Side chains at the interface of a minibinder and adenylyl-sulfate kinase

The starting design is a helical minibinder of 65 residues, set against a bacterial adenylyl-sulfate kinase. Every structure and every effect on binding described here comes from computation, not from experiment.

Target sequence: MENGKLDRGFTLWFTGLSGAGKTTIAEIVEKELRRRIGSVEVLDGDIVRTNLSKGLGFSREDRDTNVLRIGFVANILTRNGVGVIVSAISPFKEVRDQVRHQIGEDFVEIFVDAPVEVCAERDVKGLYKKAYSGEIPQFTGVSDPYEPPTAPELHIKTNQEEPRESAARVVALLEEKGYLEPVEELNRA

Starting binder: LEETRRRLIAVFEKALPPKAAKRMVDILMLAFKRRGGKDGERFFQDIKRELEPFIKRVKERNAAQ

In silico complex, binder last:
Amino acid sequence: MENGKLDRGFTLWFTGLSGAGKTTIAEIVEKELRRRIGSVEVLDGDIVRTNLSKGLGFSREDRDTNVLRIGFVANILTRNGVGVIVSAISPFKEVRDQVRHQIGEDFVEIFVDAPVEVCAERDVKGLYKKAYSGEIPQFTGVSDPYEPPTAPELHIKTNQEEPRESAARVVALLEEKGYLEPVEELNRA
Amino acid sequence: LEETRRRLIAVFEKALPPKAAKRMVDILMLAFKRRGGKDGERFFQDIKRELEPFIKRVKERNAAQ
């Protein structure tokens, strides 16, 4: 993207359990996208918690409201030519599918998949430990359900691939869909 | 287009914290300018119209808490 005109926006929506690898992959993808297109925005957990999700609890209704808030902002940005990256657990399929419907063909769902046992082992901040002890109620993947997407545009199994490999698959998908010009690169040969 | 930016920030602040609102509007204004946009009033009205359902949902949710 050179001067911003006629560029298509998109929403990359990374869904999956806490600790599955969503943010790690999304950060690699973000860096690559910023090299290749001029308008990229990340709606991740830190920005969402302090700016979009303030005042929301952990009930299903609150979590659904949070997902719909993110989706609505993402839709406006997408319609205005911005490449949007969302990294959110977003545990309930019905609400993710509502966002997919609102955004339409520019919604790109990336299922970042790892078994809950693997996510719990990765748990640097001890949130899974607290959830298993009952110290944190309503924790997705422990006391509360996660509903996998049935037709994600890409399914990444993070216990079977490296984050850079996974990010490359996401970038290649965007190239395939026409959001990025393919890199003319011979090192694959 | 500075007036358009200010008005958009005020509308976004009805649903977002001030720093997030400013960031979203700055990104939208940049995209608008890159696409050769010149009609700031029309752009403002279009975005405001798109935001109204979201703002209503946020207000209804906050009132219920």

On the binder's second helix, M24, I27 and L28 cover a largely hydrophobic patch that includes target L43, V73, I76, L77 and V82. Binder R23 forms a salt bridge with target E41, while binder R34 and R35 hydrogen-bond to the target backbone at G38 and N80. In the preceding loop, L16 and P17 rest against target L52 and N51. The third helix puts E50 against target I76, F54 among target R69, F72 and V73, and R61 beside target D62.

Each variant is made from the best design so far, called the incumbent.

Following a change from R to E at position 61, how does the binder compare with the starting design? It is predicted to bind better. The arginine, late in the third helix, touches target T65 and pairs with target D62. Glutamate keeps the T65 contact and forms a salt bridge with target R69 instead, while binder M24 loses touch with target L43. Either charge finds a partner here, but R69 appears to be the more useful one. This variant becomes the incumbent.

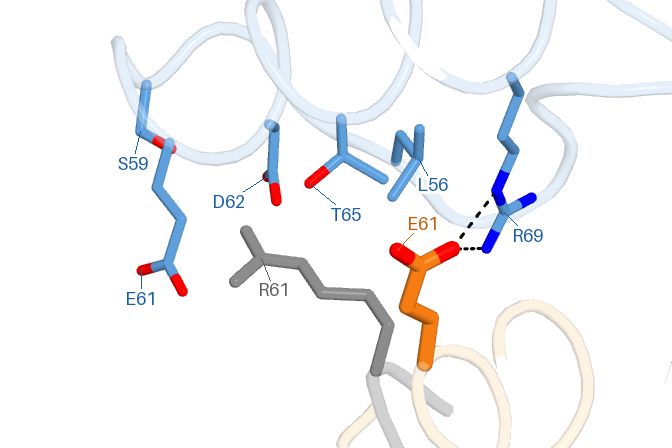
R to E at position 61, with the old side chain gray, the new one orange, and target residues including D62, T65 and R69 blue. Throughout, dashed lines are the polar contacts of just the one model drawn; the text follows the consensus of the predictions, so the two can differ.

True or false: with L to I at position 16 and F to P at position 54, predicted binding falls below the incumbent's? True, and by a wide margin. In the incumbent, loop residue L16 touches target N51 and L52, and F54 lies against target R69, F72 and V73. The variant cannot be placed reliably on the target. Proline removes the aromatic ring and probably distorts the third helix, though its effect cannot be separated from the isoleucine's. Neither change is kept.

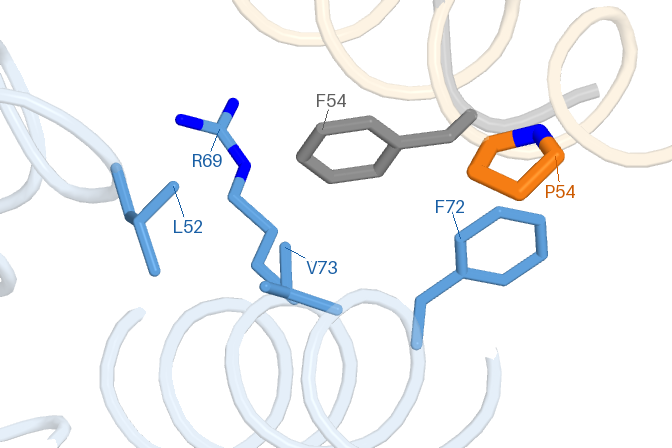
F to P at position 54, overlaid on the incumbent's pose beside target L52, R69, F72 and V73.

What does E to K at position 61 do to affinity for the target? It lowers the predicted affinity. The salt bridge with target R69 disappears, and lysine only grazes target T65. Elsewhere, contacts form with target L77 and F72, but binder M24 leaves target E41 and binder F54 leaves target V73. Both lysine and arginine trail glutamate, which suggests that negative charge suits this spot near R69. The binder keeps E61.

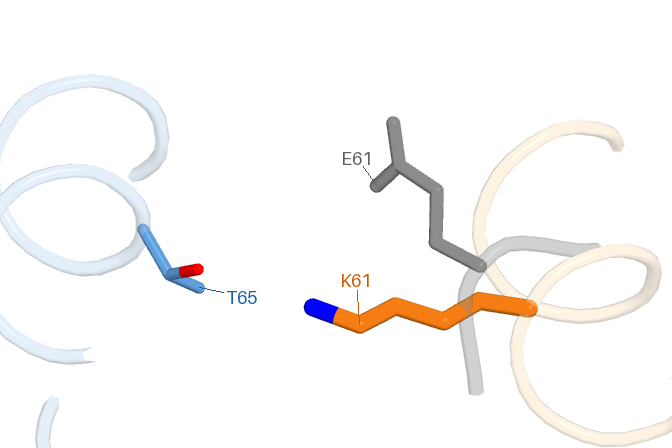
E to K at position 61 near target T65, with the incumbent overlaid on the variant's pose.

After R to V at position 57 and V to P at position 58, how does binding compare with the incumbent's? It is predicted to be far worse. Binder R57 only brushes target L68, whereas V58 sits against target R69. Neither replacement holds a steady contact, the binder shifts, and its F54 loses target R69 and V73. A proline disturbing the third helix is a plausible cause, although the valine may contribute. Both changes are dropped.

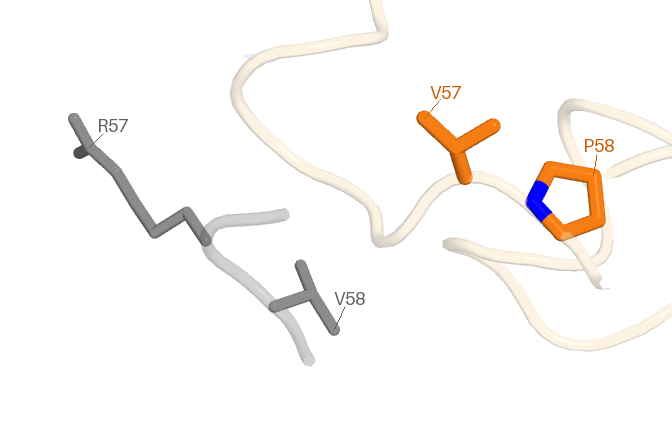
R to V at position 57 and V to P at position 58, with the incumbent overlaid on the variant's pose and no target residue near enough to draw.

Is it true that with L to V at position 28, the binder no longer matches the incumbent? Yes, its modelled binding is much weaker. Leucine reaches from the second helix to target L77 and N80, and with valine no dependable bound arrangement emerges. Valine is also hydrophobic, but it is shorter and less suited to a helix, so the position seems to need leucine's reach or shape. L28 stays.

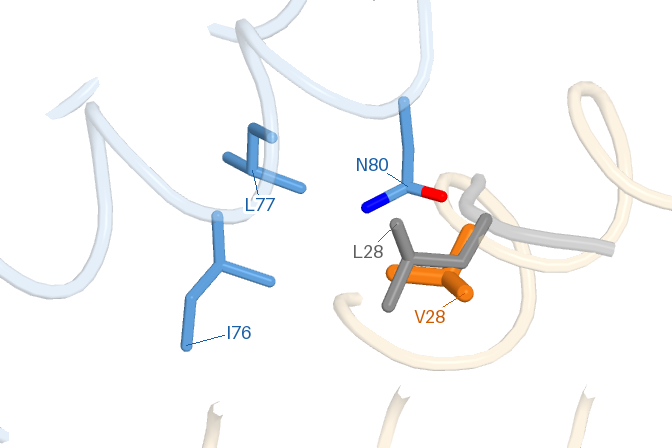
L to V at position 28, overlaid on the incumbent's pose beside target I76, L77 and N80.

What do R to N at position 35 and F to P at position 43 do to affinity? They lower the computed affinity sharply. Binder R35, on the second helix, leans on target N80, which F43 on the third helix only just reaches. Where the variant sits is uncertain. Asparagine gives up arginine's length and charge, and proline may damage the fold, so either could be responsible. The incumbent stands.

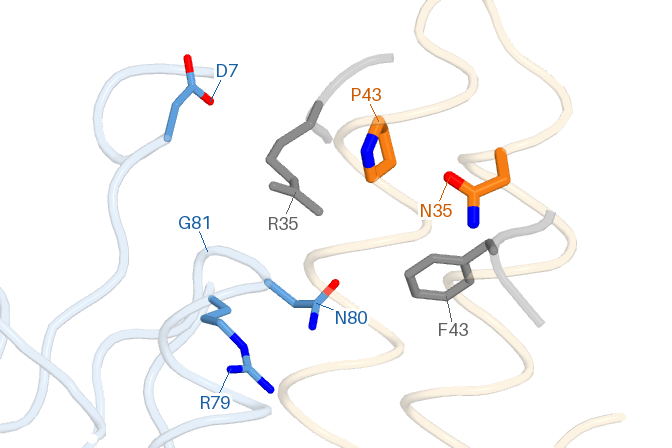
R to N at position 35 and F to P at position 43, overlaid on the incumbent's pose beside target D7, R79, N80 and G81.

With A to L at position 31 and R to Y at position 34, how does the binder compare with the incumbent? It is expected to bind far less well. On the second helix, A31 lies just within reach of target S39, N80 and V82, and binder R34 touches target G38. The variant finds no convincing placement. Leucine may crowd a tight space, and tyrosine removes a flexible, charged side chain, but the pair does not show which matters more. Neither is carried forward.

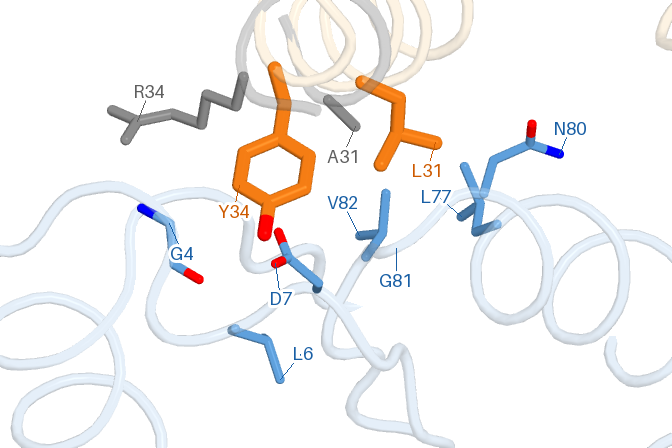
A to L at position 31 and R to Y at position 34, overlaid on the incumbent's pose near target D7, L77, N80, G81 and V82.

True or false: P to G at position 17 leaves the binder behind the incumbent? False; predicted binding is about the same. The loop proline rests on target N51, which glycine hardly reaches. Elsewhere, binder R34 gains a salt bridge with target D7 and binder F43 settles against target N80, while binder I27 and E61 lose target E41 and T65 respectively. These gains and losses may cancel. The incumbent keeps P17.

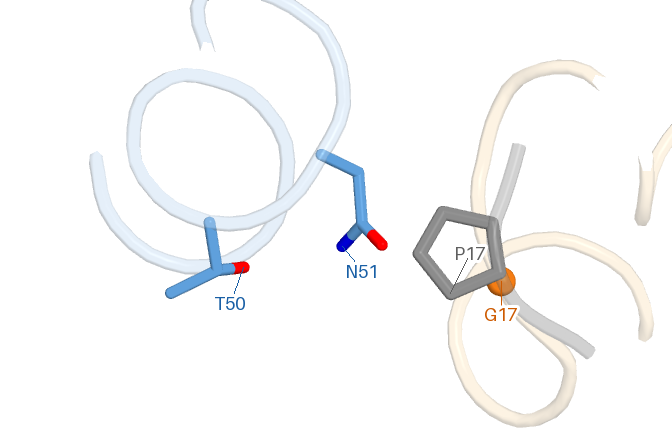
P to G at position 17, beside target T50 and N51.

What happens to affinity with R to N at position 34 and R to H at position 35? It drops steeply in the prediction. These binder arginines contact target G38 and N80, and without them the binder has no reliable docked position. Both replacements are shorter and largely uncharged, so length or positive charge probably matters at this end of the second helix, though neither position is tested alone. Both arginines stay.

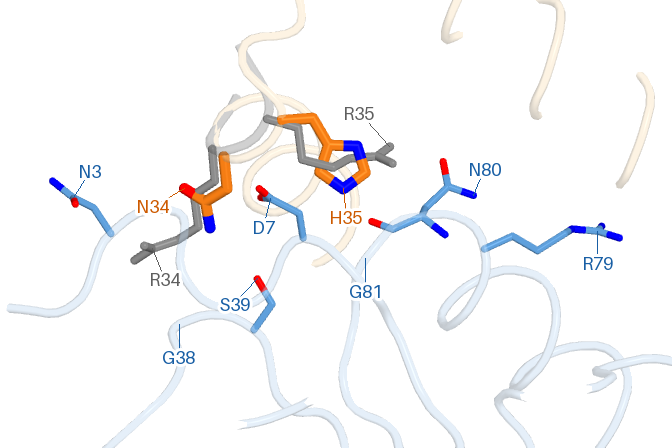
R to N at position 34 and R to H at position 35, overlaid on the incumbent's pose near target D7, G38, S39 and N80.

Following L to F at position 16 and F to L at position 43, how does the binder compare with the incumbent? It is predicted to bind far better. Where L16 touches target N51 and L52, phenylalanine reaches a wholly hydrophobic group, target I47, L52 and V73. Position 43 only skims target N80 with either side chain. Binder I27 also gains target S39 and V40, and binder L28 gains target V82, while binder R34 and E61 slip off target G38 and T65. The contacts point to the larger ring at 16 filling the surface better, but the credit belongs to the pair. This variant becomes the incumbent.

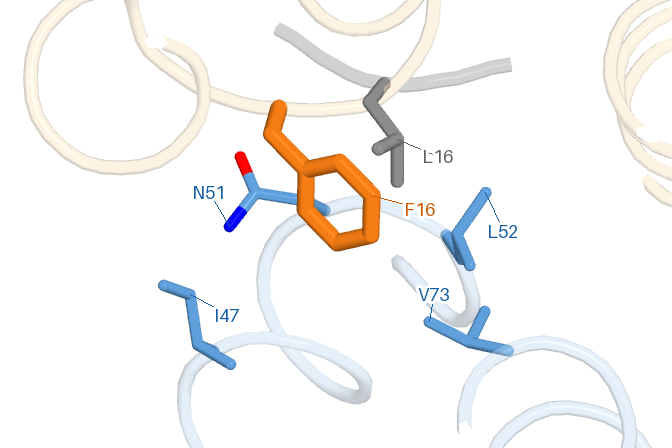
L to F at position 16, among target I47, N51, L52 and V73.

Is it true that I to N at position 27 weakens binding relative to the incumbent? No, it is modelled to bind about as well. Isoleucine, on the second helix, lies across target S39, V40, E41 and V82. Asparagine still touches S39 and V82, and the residue now hydrogen-bonds to S39, E41 and the backbone of V40. Hydrogen bonds from binder R34 and R35 also change. This partly polar edge appears to accept hydrogen bonding in place of hydrophobic contact. I27 is retained.

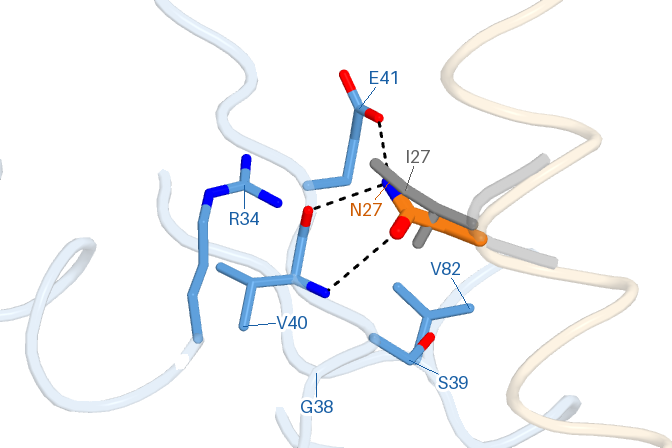
I to N at position 27, beside target S39, V40, E41 and V82.

What do R to Y at position 23 and R to G at position 57 do to affinity? They greatly reduce the expected affinity. Binder R23 pairs with target E41, whereas tyrosine meets target N51 and L52 with the binder in a different pose. Binder R57 has only a glancing contact with target F72, and glycine has no lasting one. The lost salt bridge, a third helix loosened by glycine, or both could explain the result. Neither change is kept.

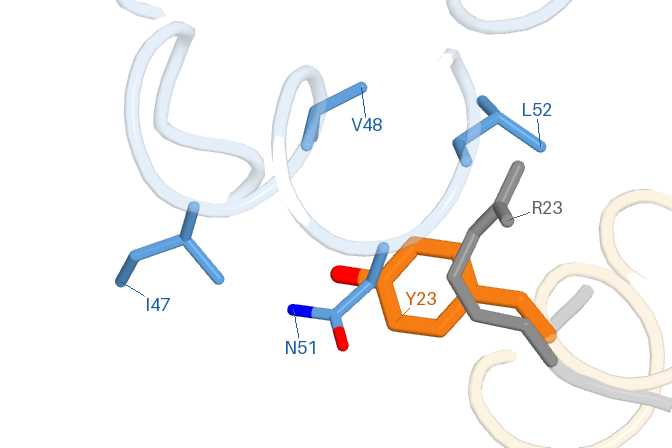
R to Y at position 23 near target I47, V48, N51 and L52, with the incumbent overlaid on the variant's pose.

After A to F at position 20, how does binding compare with the incumbent's? It is predicted to be comparable. Alanine, on the second helix, scarcely reaches target I47, and phenylalanine makes fuller contact with it. There is evidently room for the ring, but the contacts do not explain why it brings no gain. A20 stays.

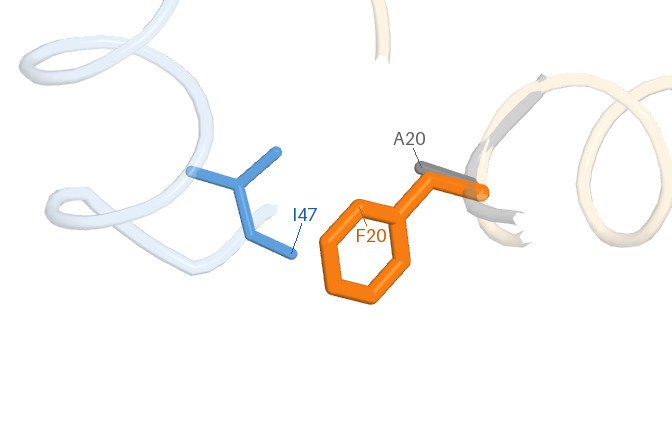
A to F at position 20, beside target I47.

True or false: with R to Y at position 35 and E to W at position 50, the binder falls short of the incumbent? True; computed binding is far weaker. In the incumbent, R35 touches target D7, N80 and G81 and hydrogen-bonds to the backbone of target R79 and N80, while E50 forms a salt bridge with R79. No trustworthy pose is found for the variant. The bulky aromatic side chains probably cannot sustain this polar network, though their separate effects are unknown. Both are set aside.

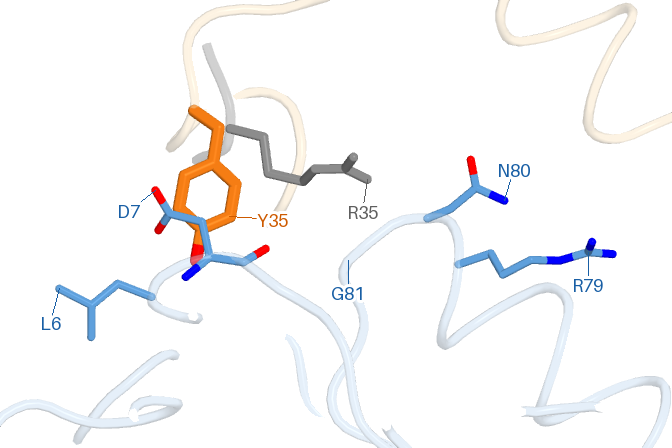
R to Y at position 35, overlaid on the incumbent's pose near target D7, R79, N80 and G81.

What does E to L at position 50 do to affinity? It lowers the predicted affinity a great deal. Leucine lies against target F72 and R79, but it cannot make glutamate's salt bridge with R79, and the binder sits differently. The charge pair seems to help position the third helix in a way that hydrophobic contact does not. E50 is kept.

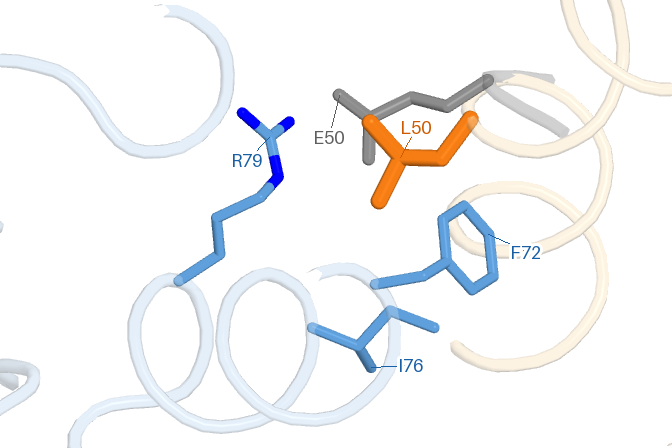
E to L at position 50 near target F72, I76 and R79, with the incumbent overlaid on the variant's pose.

With A to L at position 31 on its own, how does the binder compare with the incumbent? It is predicted to bind worse. Alanine fits against target G81 and V82, while leucine meets target L77 and N80 in an altered pose. The second helix probably runs too close to this target loop to fit the larger side chain without moving. A31 stays.

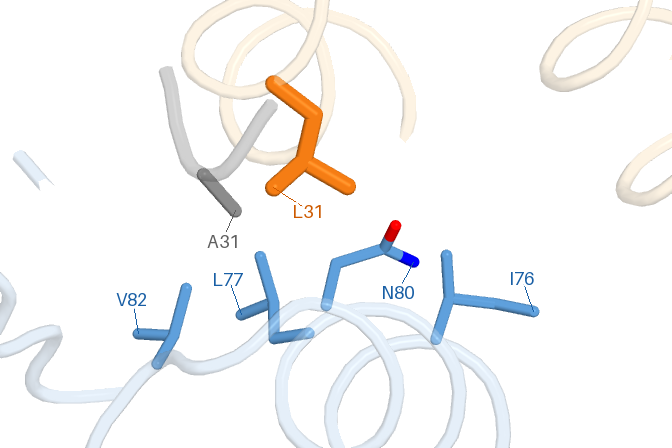
A to L at position 31 near target I76, L77, N80 and V82, with the incumbent overlaid on the variant's pose.

The best design overall carries R to E at position 61, L to F at position 16 and F to L at position 43, and is predicted to bind far better than the start. Its interface is modelled with confidence.

Final binder: LEETRRRLIAVFEKAFPPKAAKRMVDILMLAFKRRGGKDGERLFQDIKRELEPFIKRVKEENAAQ

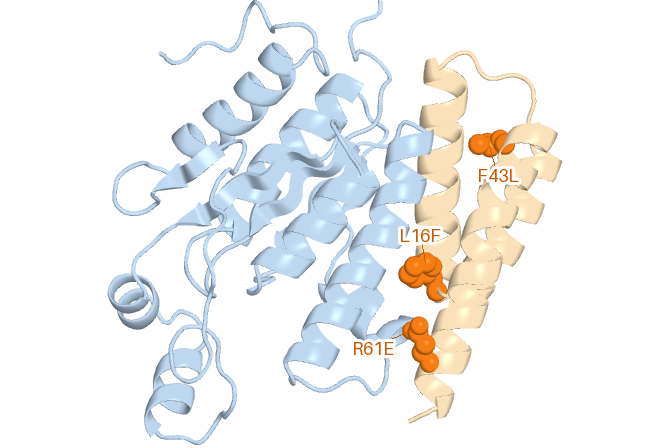
The whole final complex, with the target pale blue, the binder pale orange and the side chains that differ from the start as orange spheres.

What, then, does this target want from a binder? The predictions favor a hydrophobic center with well-fitted side chains: phenylalanine at 16 against target I47, L52 and V73 (tested only together with leucine at 43), leucine at 28 against target L77 and V82, and a small alanine at 31. Binder F54 adds an aromatic ring against target F72 and V73, though it is never changed alone.

Around that center they favor complementary charges, with glutamates at 50 and 61 facing target R79 and R69. Arginines at 23, 34 and 35 serve target E41, D7 and the backbone around N80, although the evidence for them comes from paired changes. Glycine at 17, phenylalanine at 20 and asparagine at 27 are each tolerated without clear benefit. The predictions argue against valine at 28, leucine at 31 or 50, and positive charge at 61, and every variant that includes a new proline or glycine within a helix fares far worse.